Q: The target is a diguanylate cyclase domain-containing protein from Shewanella.

Target sequence: MIFSFRNSGFRDPETGVYNQTYFLEVFNREWHRHLREKEQLTLVFLRPHLHETYHHPGLLESLTNNIEKCLLRATDMIARLDDDLFAIGLFNISDHGIEIVVERIEQCMDTFVQEYERDHSFSLGYKIAAVGCRPTREKSLETLFEKVDQLSDELEHNANQHLLSSM

Starting minibinder: HHRRRRSGRKSAIRRIIRALKEAIEELAKILERLRERRKKASGEDAAELEEEEAEIERFLEFLRRMLRFFRRLARRR

This is the structural model for those sequences.
Amino acid sequence: MIFSFRNSGFRDPETGVYNQTYFLEVFNREWHRHLREKEQLTLVFLRPHLHETYHHPGLLESLTNNIEKCLLRATDMIARLDDDLFAIGLFNISDHGIEIVVERIEQCMDTFVQEYERDHSFSLGYKIAAVGCRPTREKSLETLFEKVDQLSDELEHNANQHLLSSM
Amino acid sequence: HHRRRRSGRKSAIRRIIRALKEAIEELAKILERLRERRKKASGEDAAELEEEEAEIERFLEFLRRMLRFFRRLARRR
């Protein structure tokens, strides 16, 4: 495996979830597999809204551990792309399945937020953007990332908790 | 105290670009080392190294494509 030769390994040291490079490697392989098998995959951006001046060394790890408990399929994966951005890959999943998983993630996040707010003076928010895609040779993985990023940015300017779309 | 205003798209894209550059540089060095080892290897060992080189080359091509795409996206914003 390519990552047996890397110095940085597969995991984000703060949270224990996958790092960006490993996520991209797996997602790229799954893109080509789904293209061959004519199946749907989904890219999800989860963006927590964290208090910038508050230092909680274990907060992100606790948050991601909660989300991992909601990812019930062996192929589901979560990675950290940025300080406050997590990507989730859902593979071989129907439109209805995407709705179910996003709702489950929301339920897990709501529970985590309630516990966090009970123990701290600040509120914790979050936004979820998801785009399902049946890969074709005319579609690109890059465009899927662009579309999810667009929905995630749109969510920062409205009251919706999540946005789901397809391409 | 610096107060960061989230531009969202530009900030995330810039970190994605930085991580891509780092991964590409690291993998290119690994590929060079594998090529040197293959020159010294024979038989089954050389074939295994050749296969690993091909995997890394394909992945590098993908990462460079992603990098070009995100650089274009960052300029548009």
């Amino acid at each position: 495996m390519i990552f047996s030769f890397r110095n940085s390994g597969f995991r984000d040291p703060e949270t224990g979830v996958y790092n960006q490079t490993y996520f991209l490697e797996v997602f790229n392989r799954e893109w080509h597999r789904h293209l061959r098998e004519k199946e749907q995959l989904t890219l999800v951006f989860l963006r927590p809204h964290l208090h910038e001046t508050y230092h909680h060394p274990g907060l992100l790890e606790s948050l991601t551990n909660n989300i991992e408990k909601c990812l019930l399929r062996a192929t589901d994966m979560i990675a950290r792309l940025d300080d406050d951005l997590f990507a989730i890959g859902l593979f071989n999943i129907s439109d209805h399945g995407i709705e179910i998983v996003v709702e489950r993630i929301e339920q897990c996040m709501d529970t985590f937020v309630q516990e966090y707010e009970r123990d701290h003076s600040f509120s914790l928010g979050y936004k979820i953007a998801a785009v399902g895609c049946r890969p074709t040779r005319e579609k690109s993985l890059e465009t899927l990332f662009e579309k999810v990023d667009q929905l995630s940015d749109e969510l920062e300017h409205n009251a919706n908790q999540h946005l789901l779309s397809s391409m | 105290h610096h107060r960061r205003r989230r531009s969202g798209r530009k900030s995330a894209i810039r970190r994605i670009i930085r991580a891509l550059k780092e991964a590409i540089e690291e993998l290119a060095k690994i590929l060079e080392r594998l090529r040197e080892r293959r020159k010294k290897a024979s038989g089954e060992d050389a074939a295994e190294l050749e296969e690993e080189e091909a995997e890394i080359e394909r992945f590098l091509e993908f990462l460079r494509r992603m990098l070009r795409f995100f650089r274009r996206l960052a300029r548009r914003r």

A: All structures and binding changes here are computed, not measured, and reflect how a prediction model rates each variant's interface.

Q: The first step mutates the binder with R6K + I56V. Its loop residue R6 has no steady contact, while I56 in helix 2 rests against target I2. What happens?

A: Computed binding goes down, and the variant cannot be placed reliably. Valine may be too short to reach target I2, but the mutations are not separated. The starting design remains the incumbent.

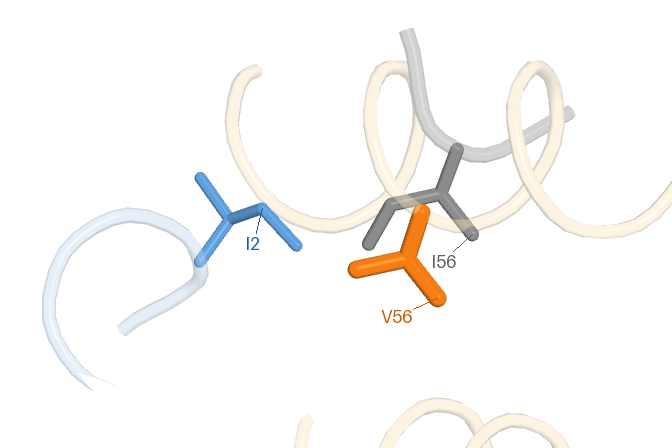
I56V beside target I2, with the old side chain gray, the new one orange and target residues blue. Here and below, any dashes link polar atoms that lie close in one sampled model; the text goes by what most predictions agree on, which may be fewer bonds.

Q: What about F62Y + F70I? In helix 2, F62 lies against target L24, N28 and L141, and F70 against target F145.

A: The pair is expected to reduce affinity and is dropped. Its position is uncertain, though adding a hydroxyl at a largely greasy patch or removing an aromatic ring could each hurt.

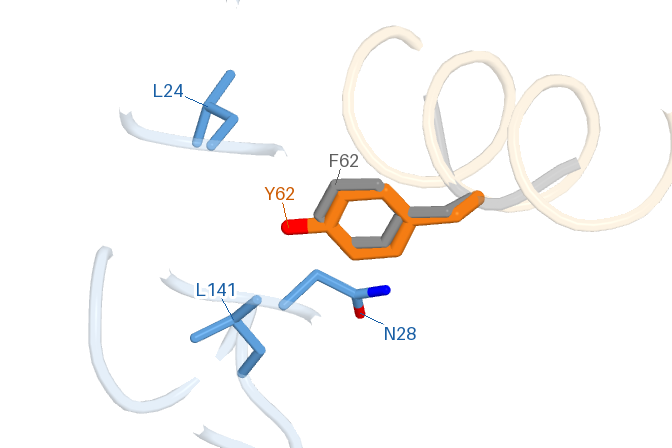
F62Y with target L24, N28 and L141.

Q: And R6K + F62L, changing the free loop arginine and the ring on target L24, N28 and L141?

A: This is predicted to diminish binding, so the incumbent stays. No dependable arrangement emerges; leucine perhaps covers that patch less fully.

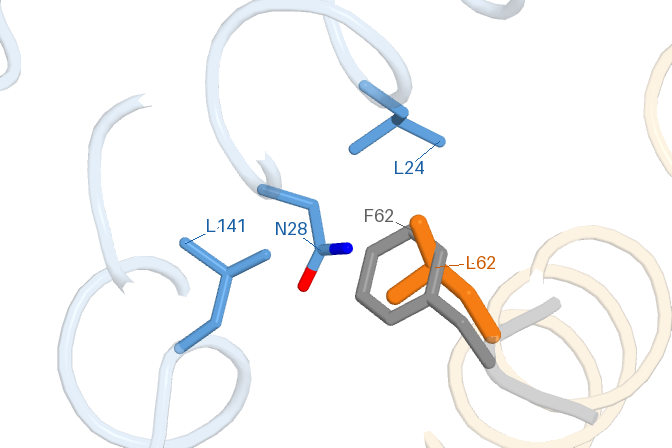
F62L with target L24, N28 and L141.

Q: Binder E26, in helix 1, leans on the target's R6 and forms a salt bridge with it. What does E26G do?

A: Computed binding falls, and the mutation is discarded. The binder's placement is unclear, but glycine offers no side chain to pack and tends to loosen helices.

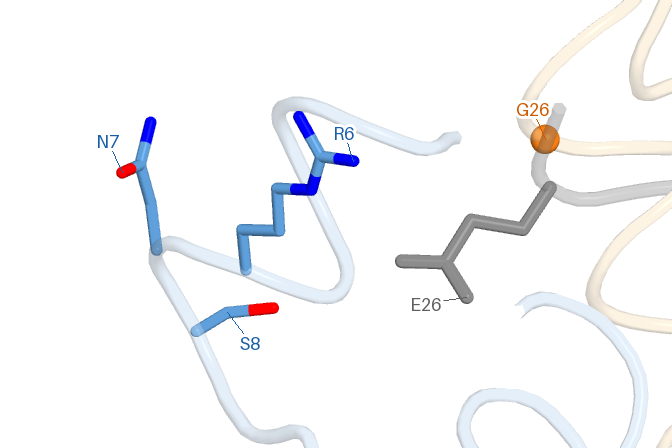
E26G near target R6, N7 and S8.

Q: Next is E52A + F59Y, in helix 2. E52 touches target F5, and F59 touches target I2, T21 and E25.

A: Affinity is expected to drop, leaving the incumbent in place. With no trustworthy model of the complex, either the shortened side chain or the added hydroxyl could be responsible.

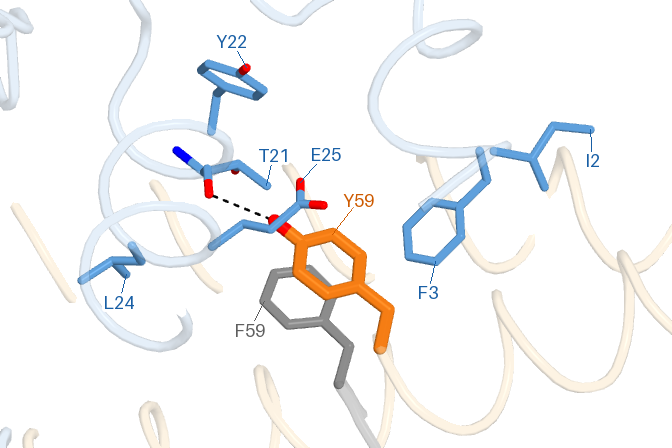
F59Y among target I2, T21, L24 and E25.

Q: How does R5Y + A23D fare? Loop residue R5 has no lasting contact, and A23 in helix 1 sits against target T21.

A: Computed binding goes up, making this the incumbent. Y5 also lacks a steady partner, but D23 keeps the packing and hydrogen-bonds to target T21. The binder shifts: its I16 gains target L81 and its F69 gains target F145, while its I56 and M66 leave target I2 and F145, respectively. Pairing a carboxylate with threonine's hydroxyl plausibly helps, although neither mutation is tested alone.

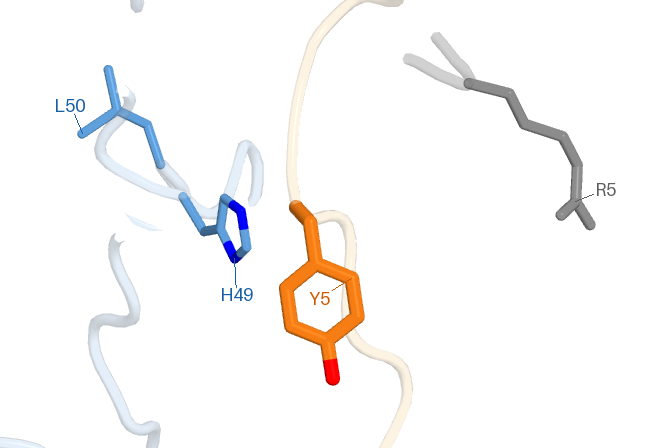
R5Y near target H49 and L50, with the old binder laid onto the new pose.

Q: Now K29R + F62L. K29 in helix 1 has no regular partner, and F62 still covers target L24, N28 and L141.

A: Predicted binding weakens, and neither is kept. R29 finds no partner, and L62 retains only target N28. The binder moves, its M66 regaining target F145 but its I16 losing target Q20 and its R4 losing target E52. Leucine seems too small to span the patch.

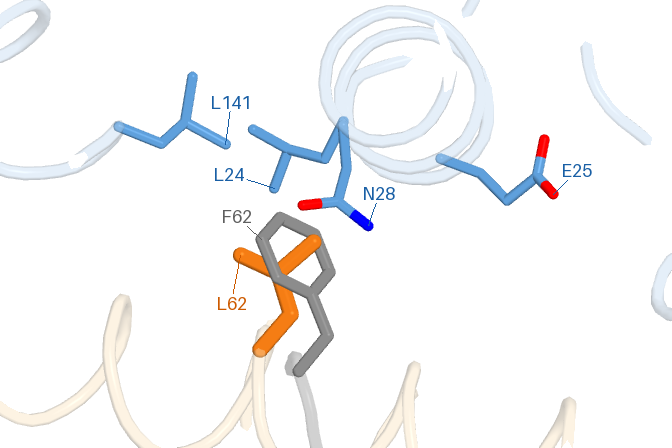
F62L with target L24, E25, N28 and L141.

Q: What of A19S + F62N? A19 in helix 1 grazes target Q20, and F62 has those same three partners.

A: Computed binding drops sharply, so the incumbent holds. The complex cannot be modelled with confidence. Small, polar asparagine probably suits the target's two leucines poorly, though serine may contribute.

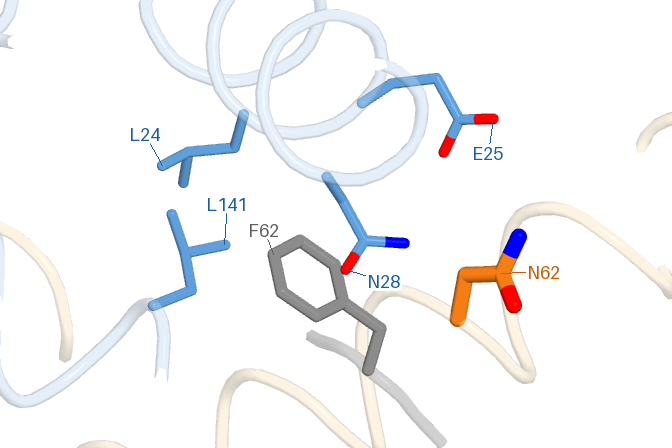
F62N with target L24, E25, N28 and L141.

Q: Consider E55L + F69Y, in helix 2. E55 contacts target F3, and F69 contacts target E142, F145 and E146.

A: A large loss of affinity is expected, and the pair is set aside. There is no reliable structure to explain it. Tyrosine might crowd the site, or losing the glutamate might matter.

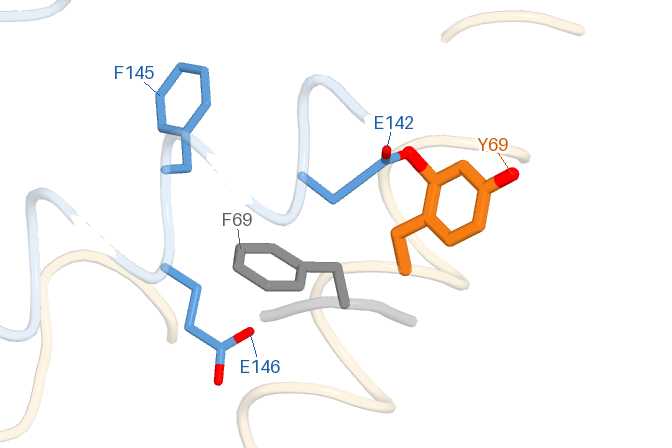
F69Y with target E142, F145 and E146.

Q: What about K10R, at a loop position with no steady hold on the target?

A: It is predicted to diminish binding and is not kept. Arginine makes no stable contact either, so the contacts leave this unexplained.

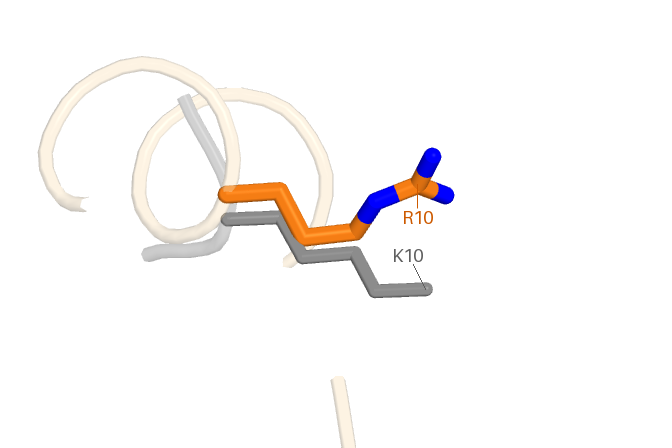
K10R, with no target residue close enough to draw.

Q: Then L20I + L73Q. L20 in helix 1 brushes target Q20 and L24, while L73 in helix 2 rests on target D149.

A: Computed binding goes down, and the incumbent stands. I20 settles against target L24, and Q73 touches target E146 instead of D149. Binder R4, A12 and I16 lose target E52, D82 and L81, respectively, which may outweigh the new packing.

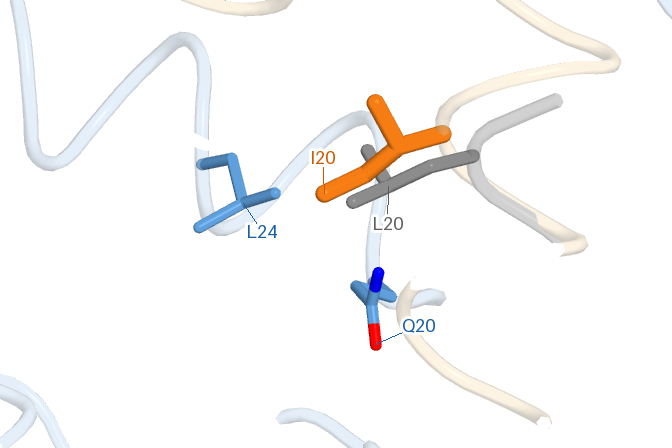
L20I with target Q20 and L24.

Q: What does F69V do alone, replacing the ring that meets target E142, F145 and E146?

A: It is expected to enhance affinity and joins the incumbent. V69 keeps both target glutamates, while binder M66 moves from target E142 to F145. Binder R72 replaces R76 in a salt bridge to target E146, and binder I56 regains target I2, though binder R4 loses target E52. A smaller side chain may let its neighbors settle better.

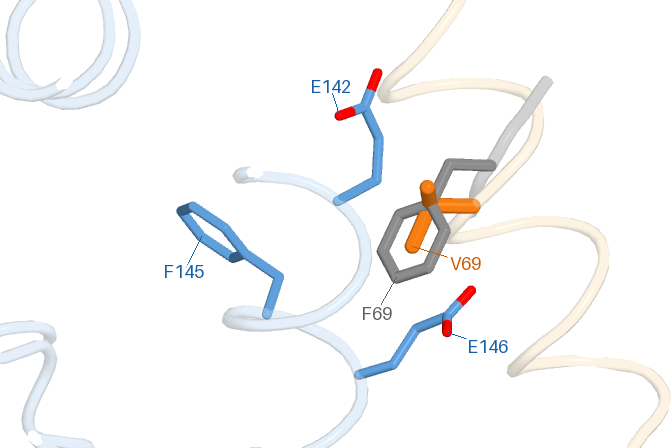
F69V with target E142, F145 and E146.

Q: Next comes I13F + E26I. Loop residue I13 only skims target D149, and E26 now lies against target F5.

A: Computed binding rises greatly, and both are carried forward. F13 presses against target L85 and D149, and its backbone hydrogen-bonds to target D82. I26 stays on target F5. As the binder shifts, its R15 trades a salt bridge with target D82 for one with D12 and packs against the like-charged R80. Binder R9 loses target D149, and binder A12 loses its packing on target D82. The ring may anchor the loop, and isoleucine probably suits a phenylalanine neighbor better than glutamate does, but their shares are unknown.

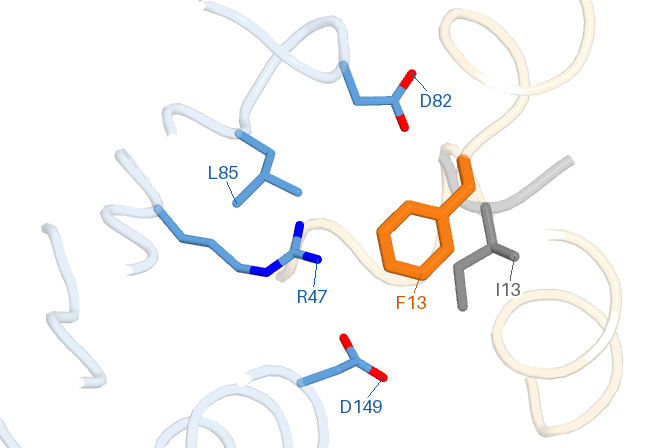
I13F with target R47, D82, L85 and D149.

Q: And A12S, where the loop alanine makes glancing contact with target D82?

A: Predicted binding is essentially unchanged, so the incumbent stays. Serine's contact is just as faint, suggesting its hydroxyl adds little.

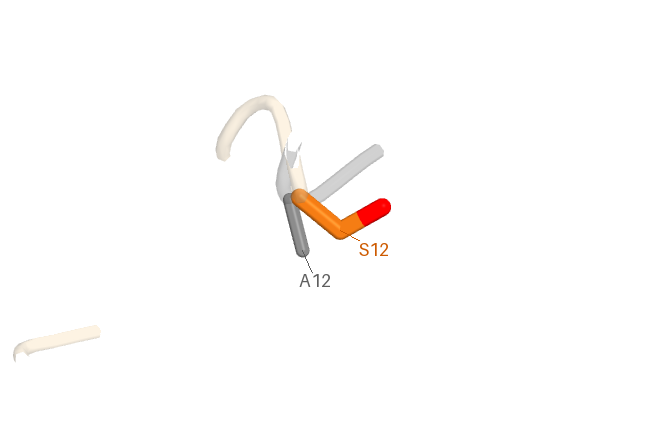
A12S, with no target residue near enough to be shown.

Q: What about R6G? This binder loop arginine just reaches target E156.

A: Computed binding holds about level, and the mutation is not adopted. G6 grazes target H49 and E156, and binder F59 loses target T21. The arginine seems dispensable.

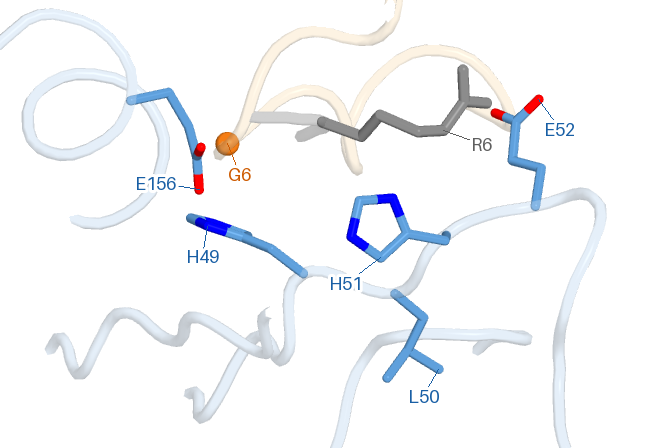
R6G near target H49, E52 and E156.

Q: Which design comes out best overall?

A: The one carrying R5Y + I13F + A23D + E26I + F69V. It is predicted to bind far better than the start, with a confidently modelled interface.

Final sequence: HHRRYRSGRKSAFRRIIRALKEDIEILAKILERLRERRKKASGEDAAELEEEEAEIERFLEFLRRMLRVFRRLARRR

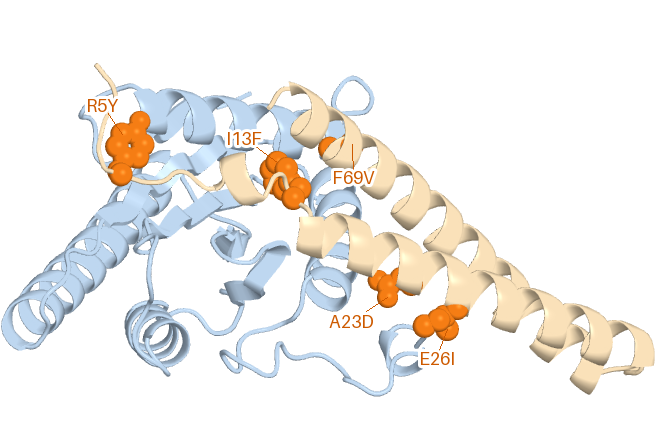
The final complex, with the target pale blue, the binder pale orange and side chains that differ from the start as orange spheres.

Q: What does this target want from a binder?

A: The predictions favor hydrophobic packing bordered by polar pairs. In helix 2, binder F59 covers target I2, T21 and E25, binder F62 covers target L24, N28 and L141, and binder M66 and F70 meet target F145. Position 69 does better with compact valine than with phenylalanine. Binder R65, R72 and R77 supply positive charge for target E142, E146, D149 and D153.

In the loop and helix 1, the favored design puts an aromatic ring at 13 against target L85, arginine at 15 beside target D12 and D83, and hydrophobic residues at 26 and 27 on target F5. Aspartate at 23 hydrogen-bonds to target T21 and pairs with target R6. The mutations at 13, 23 and 26 are each supported only as part of a pair.

The predictions argue against glycine at 26, arginine at 10 and replacing F62. Every variant at 62 loses computed binding, though always alongside another mutation, and the same caveat applies to tyrosine at 59 or 69.